Minibinder design against SpaK from Pandoraea

The surface that the binder covers on SpaK, a Pandoraea surface presentation of antigens protein, takes in a helical patch, the face of a β-sheet with its adjoining loops, and an exposed strand edge. The starting design, a 94-residue minibinder, lays two helices across the target and continues through a loop into a short strand that pairs with that edge. All structures and effects on binding described here are inferred by computation, not observed in experiments.

Target sequence: MNYDVATLVRNTLSMLGCDQQRVSDFDNHSTITLSFFRTPDINILEIDGNIWFHSIFDFRDFDEIKSRSNEIIKIMMTPYEWSLSRSIGLTAGNEQIEQLAVINPEYLNGRTNLCEALQDFYQHLKEIIQPS

Starting design: DEEKEAFKEVQKRIFSLAQELAEAAEEDDDDEEGKKKPHLARYLAREAAYKILKEMVKKSGNDEIAEIFIEYLLSTDSLDLPPDDKKTIEIPED

Here is the predicted structure of the unmutated complex.
């Protein structure tokens, strides 16, 4: 099954209410970055023949993250059928935290959008960032 | 404590095994199109290691072991995903 990242993203944006963007702007193999008001950007990339969701954000207080260790582990254990690894990954680098997932190609069979996956990834990101 | 040091050693070994598996997958790639998938291999290996360690932390019920795992996660290197030109799209509030 071939998939076209630009088409999947266009359909997703249409379903999310983002009309009238430059359609031809998606023809290149560029990263598509979704910018949100209070949540870090979500990048949609094609790497190694797969679709990736990737967010990088600064964390001002690593001690806060450590104090939430049990909560964060519980969030990280949430399963997602659309994810190739069945989870959403969390890693770090250069004093930043990265959230990422690879879309399971089997999930894409017959699908024309990524709305469920994107909404799950977005909600997961909010849960990691927000103290409870 | 001995439990914390044991976990640190297991954590180290699990990541070492994951790295070996990632390297083996890159060397044994049967993709005759000449493509390498180094980012995918590293990601999947790291995810497998995290999955094993998360289960161990959960079963331990020990907050200090949870902190050791998170501290290690915060000390790992970035996957170095390739930089690319990006097209930014603002998402309406919803």
């Amino acid at each position: 099954m071939n998939y076209d990242v630009a088409t999947l993203v266009r359909n997703t944006l249409s379903m999310l209410g983002c009309d009238q963007q430059r359609v031809s702007d998606f023809d290149n193999h560029s990263t598509i970055t979704l910018s949100f008001f209070r949540t870090p950007d979500i990048n949609i990339l094609e790497i190694d023949g797969n679709i990736w969701f990737h967010s990088i954000f600064d964390f001002r207080d690593f001690d806060e993250i450590k104090s939430r260790s049990n909560e964060i582990i519980k969030i990280m254990m949430t399963p997602y059928e659309w994810s190739l690894s069945r989870s959403i990954g969390l890693t770090a680098g250069n004093e930043q935290i990265e959230q990422l997932a690879v879309i399971n190609p089997e999930y894409l069979n017959g699908r024309t959008n990524l709305c469920e996956a994107l909404q799950d990834f977005y909600q997961h990101l909010k849960e990691i960032i927000q103290p409870s | 404590d001995e439990e914390k040091e044991a976990f640190k050693e297991v954590q180290k070994r699990i990541f070492s095994l994951a790295q070996e598996l990632a390297e083996a997958a890159e060397e044994d790639d049967d993709d005759e199109e000449g493509k390498k998938k180094p980012h995918l291999a590293r990601y999947l290996a790291r995810e497998a290691a995290y999955k094993i360690l998360k289960e161990m932390v959960k079963k331990s019920g020990n907050d200090e072991i949870a902190e050791i795992f998170i501290e290690y996660l915060l000390s790992t290197d970035s996957l170095d995903l390739p930089p690319d030109d990006k097209k930014t799209i603002e998402i309406p509030e919803d």

Design 1. D63Y/L74K ranks far worse than the starting design, which remains the running best. In the binder's third helix, Asp63 hydrogen-bonds to target Asn70, and Leu74 nestles among target Phe62, Ile65 and Ile97. The variant has no reliably modelled pose, so its contacts cannot be read. A charge in that hydrophobic cluster is a plausible cause, but Tyr63 may contribute.

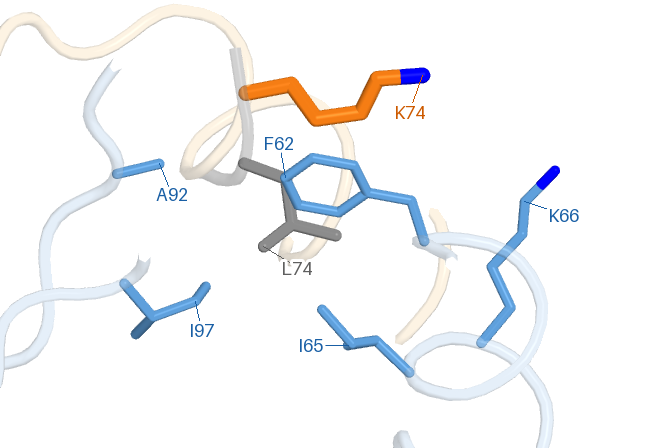
L74K near target Phe62, Ile65 and Ile97, with the old side chain in gray, the new one in orange and target residues in blue. The close-ups each come from a single predicted structure, whose polar contacts are dashed; the text follows the consensus of the predictions, so the two can differ.

Design 2. Y43F/P83I outperforms the start in silico and becomes the running best. In the binder's second helix, Phe43 keeps the tyrosine's contacts with target Trp52, Leu100 and Val102, giving up hydrogen bonds to target Ser85 and the Leu100 backbone. In the binder's loop, Ile83 reaches target Asn43, Leu45 and His54, where proline made no lasting contact, and neighbouring Asp84 and Asp85 gain hydrogen bonds to target Ser30. The added packing probably helps, though neither change is tested alone.

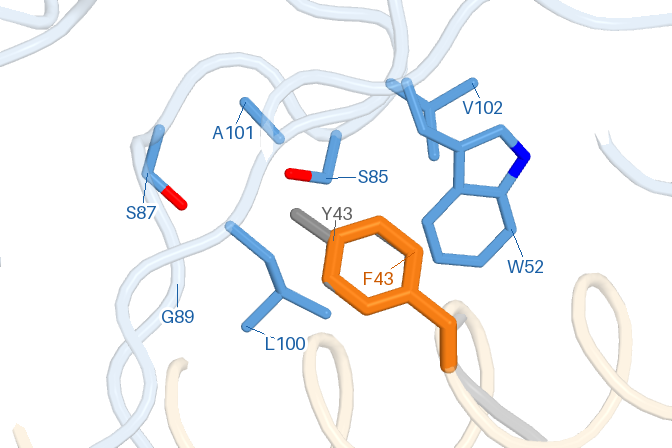
Y43F among target Trp52, Ser85, Leu100 and Val102.

Design 3. With F43W/V57I, the modelled interface deteriorates, and the pair is dropped. Binder Trp43 keeps target Trp52 and Leu100 but trades Val102 for Gly89 and Thr91. Further along the helix, Ile57 meets target Met77, whereas valine met Ile73. Binder His39 and Leu40 lose their backbone hydrogen bonds to target Asp48, suggesting that the extra bulk shifts the helix.

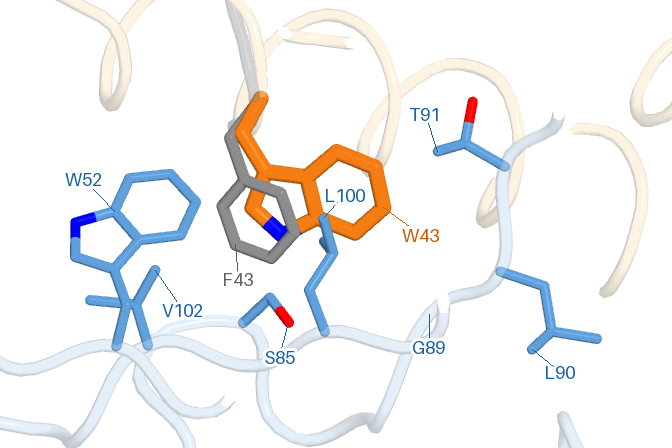
F43W beside target Trp52, Gly89, Thr91, Leu100 and Val102.

Design 4. K54M/E93D scores above the running best and replaces it. Binder Met54, in the second helix, lies against target Ile73, Met76 and Met77 as lysine did, without the hydrogen bond to the Met76 backbone. A flexible, uncharged chain plausibly suits this greasy patch, and binder Lys51 gains hydrogen bonds to target Ser87 and the Ser85 backbone. In the binder's tail, Asp93 gives up the glutamate's contact with target Phe37. Both changes carry forward, their separate effects unknown.

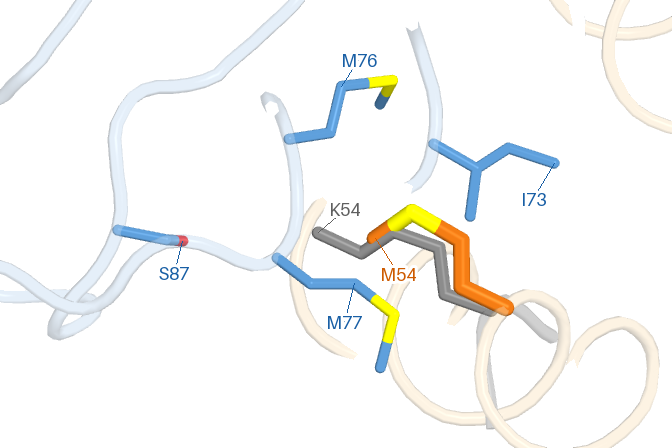
K54M facing target Ile73, Met76 and Met77.

Design 5. F69G/D77E underperforms in silico and is set aside. Binder Phe69 rests on target Ile73, a contact that vanishes with glycine, which also tends to destabilize helices. Loop position 77 only grazes target Thr91 and Ala92 with either acid, so the missing ring is the likelier cause. Binder Lys51 also loses its bond to target Ser87.

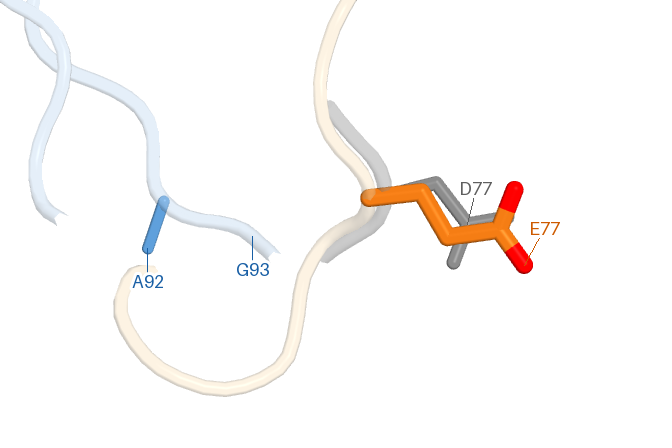
D77E near target Ala92 and Gly93.

Design 6. K36E/D85N ranks about level with the running best and is not kept. Binder loop position 36 hardly engages target Asp48 with either charge. Binder Asn85 exchanges the aspartate's side-chain bond to target Ser30 for a backbone pairing, keeps the pairing with Thr31, touches His29 and bonds to the Asn28 backbone. One polar arrangement appears to serve about as well as the other.

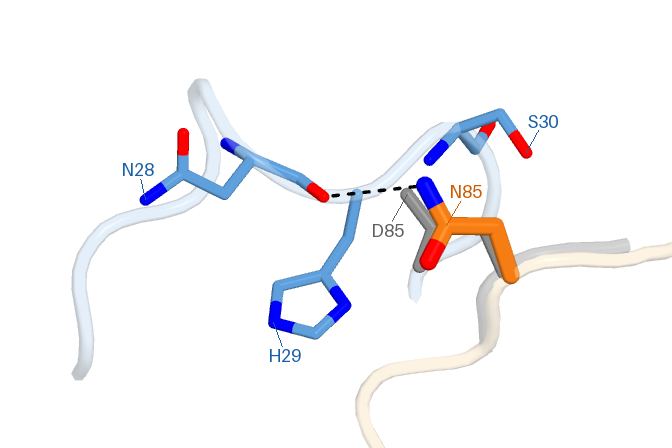
D85N alongside target Asn28, His29 and Ser30.

Design 7. A66K/L81S scores far below the running best and is discarded. Binder Ala66 makes little contact, while Lys66 reaches target Ile73 and hydrogen-bonds to Asn70. In the binder's loop, Leu81 covers target Ile47, Trp52 and His54, and serine loses all of this. Binder His39 also loses its hold on target Ile47 and its backbone bond to Asp48. Uncovering the sheet probably costs more than the lysine's contacts offer, although lysine could itself crowd the helix.

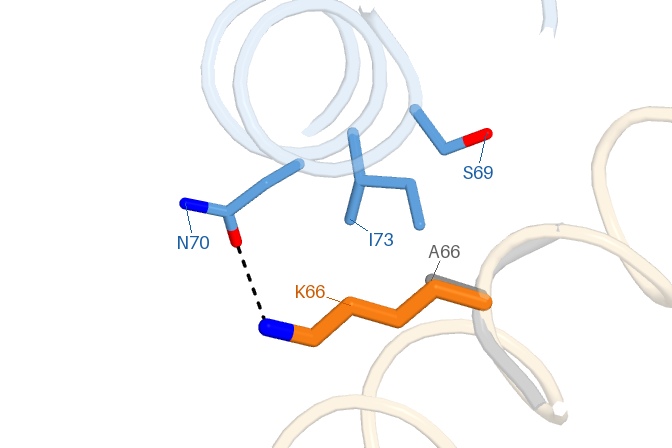
A66K next to target Ser69, Asn70 and Ile73.

Design 8. D84T/E90D leaves the modelled interface about as good as before, and the running best stands. Binder Thr84 keeps the aspartate's backbone bond to target Thr31 and adds one to Ser30. In the binder's strand, position 90 only brushes target Ser35 with either acid. Bonds made by the main chain probably leave some freedom in the choice of side chain.

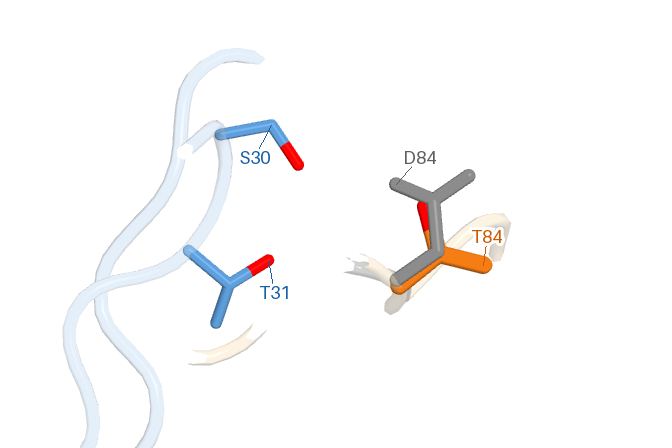
D84T beside target Ser30 and Thr31.

Design 9. For E71F/K86H the modelled interface deteriorates sharply, and neither change is retained. Binder Glu71, in the third helix, forms a salt bridge with target Lys66, while phenylalanine finds no stable partner. In the binder's strand, His86 keeps the lysine's contact with target Thr31 and adds Thr33. The lost charge pair is the more obvious suspect, but binder His39 and Leu40 also lose their backbone bonds to target Asp48, which the local contacts do not explain.

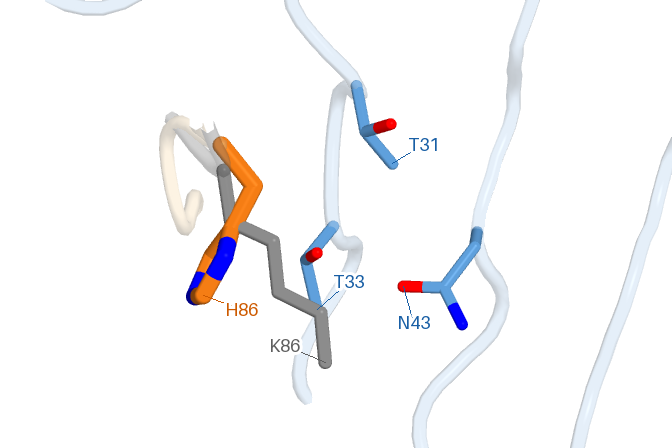
K86H near target Thr31, Thr33 and Asn43.

Design 10. M54L/P82L ranks worse, leaving the running best in place. Binder Leu54 meets the same target Ile73, Met76 and Met77 as methionine. Binder Pro82 leans on target Ile47, whereas Leu82 only skims Leu45, and binder Arg46 and Leu73 lose a hydrogen bond and packing, respectively, with target Thr91. Either the branched leucine fits the patch less well or the loop needs proline's rigidity; the pair cannot distinguish these.

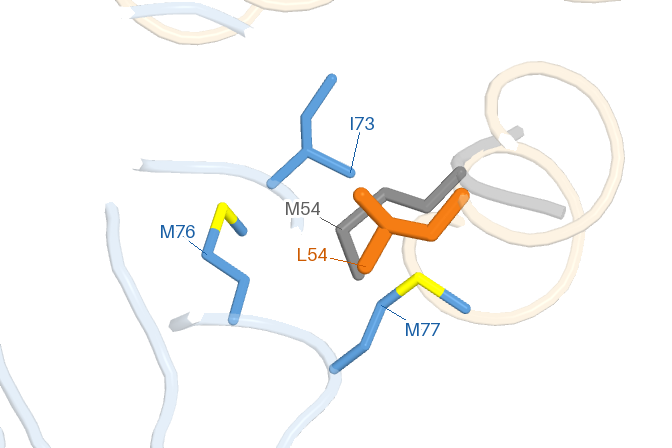
M54L against target Ile73, Met76 and Met77.

Design 11. I70S/E90I performs much like the running best in silico and is not adopted. Binder Ile70 contacts target Ser69, Ile72 and Ile73, while Ser70 offers only a hydrogen bond to Ser69. Binder Ile90, replacing a largely idle glutamate, touches target Phe37 and bonds through its backbone to Arg22. Gains in the strand may offset losses in the helix, so Ile70 is not shown to be dispensable.

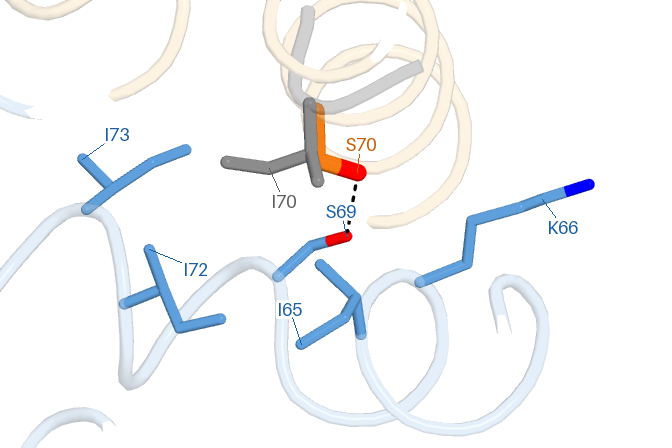
I70S near target Ser69, Ile72 and Ile73.

Design 12. L44M/E90D scores about even, so the running best is unchanged. In the binder's second helix, Met44 keeps the leucine's contact with target Ser85 and extends to Leu84. Binder Asp90 gains a backbone bond to target Arg22, while binder Lys51 loses its bond to target Ser87. Position 44 seems to accept either hydrophobic chain.

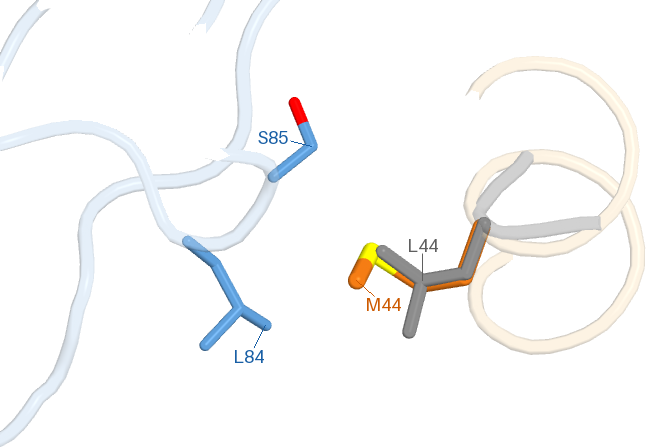
L44M beside target Leu84 and Ser85.

Design 13. F69Y/L73I underperforms the running best in silico and goes no further. Binder Tyr69 touches target Ile73 just as phenylalanine does. Binder Leu73 sits among target Met76, Leu90 and Thr91, but isoleucine loses Met76 and scarcely reaches the others. Branching closer to the backbone probably makes it a poorer fit, although the tyrosine's hydroxyl may also matter.

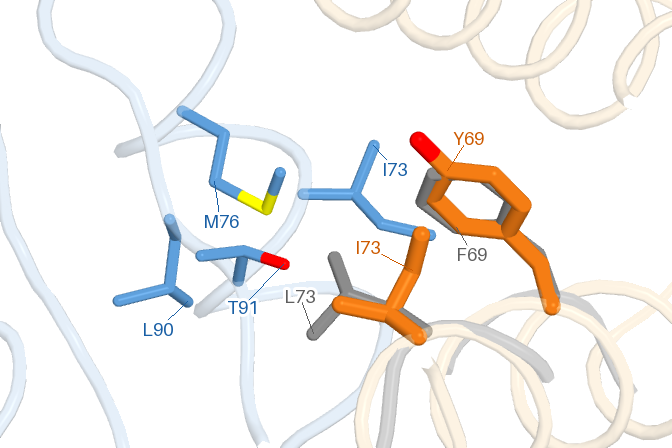
L73I and F69Y with target Ile73, Met76, Leu90 and Thr91.

Design 14. With D85N/D94N the ranking hardly moves, and the pair is not carried forward. Binder Asn85 repeats the exchange seen in design 6, replacing the side-chain bond to target Ser30 with contacts running from Asn28 to the Ser30 backbone. The binder's last residue stays only loosely near target Tyr122, as acid or amide. Neither negative charge appears necessary.

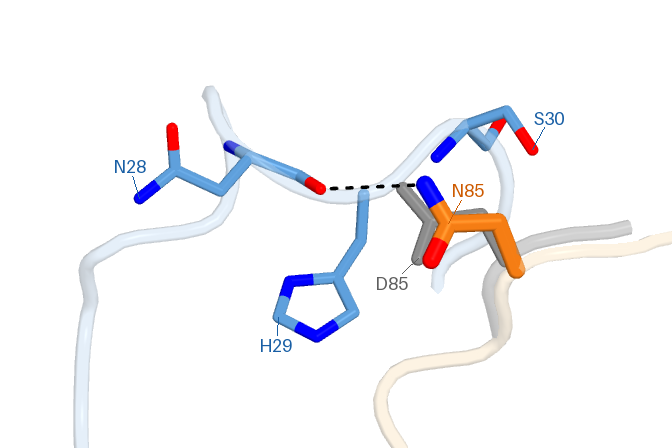
D85N by target Asn28, His29 and Ser30.

Design 15. L81W/I83H scores below the running best and is rejected. Binder Trp81 keeps the leucine's target partners Ile47, Trp52 and His54, adds Leu45 and Leu100, and hydrogen-bonds to His54 and Glu98. However, binder His83 loses the isoleucine's contacts with target Thr31, Leu45 and His54, and binder His39 loses its contacts with target Ile47 and Asp48. The large ring may displace its neighbours, or histidine may be too polar here.

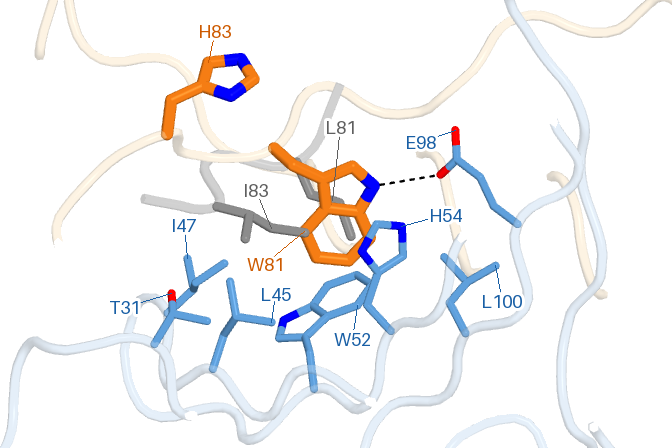
L81W and I83H over target Thr31, Leu45, Ile47, Trp52 and His54.

Design 16. A66G/L74K ranks far worse and is abandoned. Binder Gly66, like alanine, makes little contact, though it could loosen the helix. Binder Lys74 keeps only target Phe62, losing the leucine's Ile65 and Ile97, and the binder's backbone bonds to target Asp48 disappear. Together with design 1, this suggests that the cluster tolerates a charge poorly, although L74K is never tested alone.

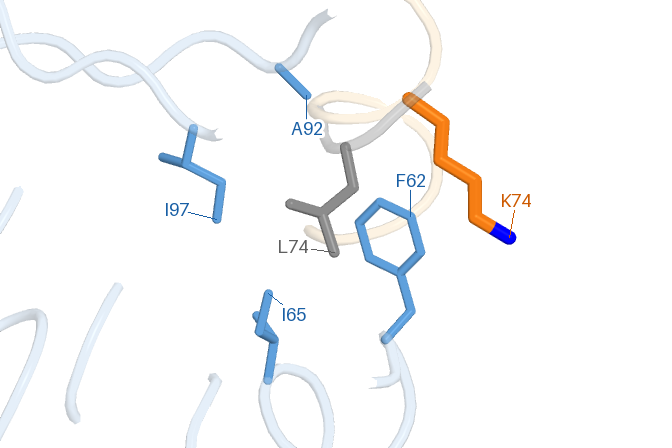
L74K facing target Phe62, Ile65 and Ile97.

Design 17. R46Q/D77T scores on a par with the running best, which stays. In the binder's second helix, Gln46 loses the arginine's hydrogen bond to target Thr91, while Thr77 remains as peripheral as aspartate. Binder Tyr50 gains contact with target Met76 and a bond to the Leu90 backbone, which may compensate.

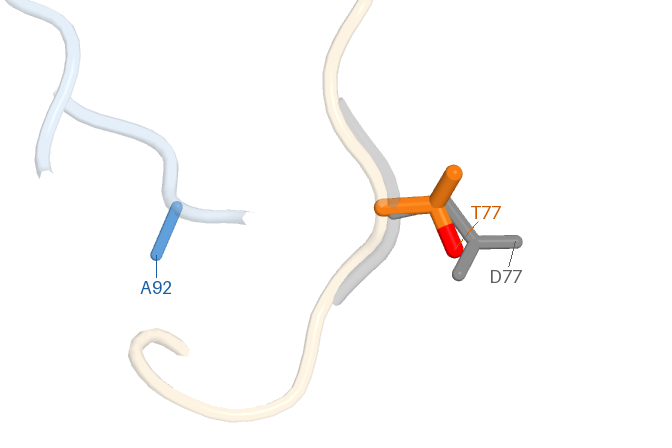
D77T near target Ala92.

The best design overall is design 4, carrying Y43F/K54M/P83I/E93D. It ranks far better than the start, and its interface is predicted with confidence.

Final sequence: DEEKEAFKEVQKRIFSLAQELAEAAEEDDDDEEGKKKPHLARFLAREAAYKILMEMVKKSGNDEIAEIFIEYLLSTDSLDLPIDDKKTIEIPDD

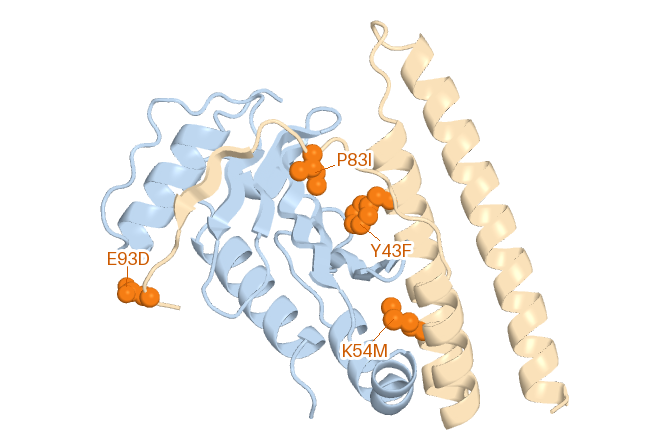
The final complex, with the target in pale blue, the binder in pale orange and side chains that differ from the start as orange spheres.

The predictions favor well-fitted hydrophobic side chains on both the target's sheet and its helical patch, though paired changes make individual assignments inferences. On the sheet, they favor binder Phe43 against target Trp52, Leu100 and Val102, with binder Leu81, Pro82 and Ile83 covering the area around target Leu45, Ile47 and His54. Around the helical patch, they favor binder Met54 across target Ile73, Met76 and Met77, binder Phe69 on target Ile73, binder Leu73 beside target Met76 and Leu90, and binder Leu74 among target Phe62, Ile65 and Ile97.

The polar contacts to preserve are the salt bridge from binder Glu71 to target Lys66 and the backbone bonds from binder His39 and Leu40 to target Asp48; every design that loses the His39 bond ranks worse. Binder Glu47 bonds to target Ser85 and Ser87, and binder Lys87, Ile89 and Ile91 pair through their backbones with target Thr31, Thr33 and Ser35, but these binder positions are untested. Binder positions 36, 44, 46, 77, 84, 85, 90 and 94 appear tolerant of the substitutions tried.

The predictions argue against a charge at binder position 74, removing the acid at 71, stripping the hydrophobic side chain from 69 or 81, and swapping leucine for isoleucine at 73. Designs with tryptophan at 43 or 81, or with alanine replaced at 66, also rank worse. For predicted binding to this surface, a side chain that fits without disturbing its neighbours seems to matter more than one that reaches further.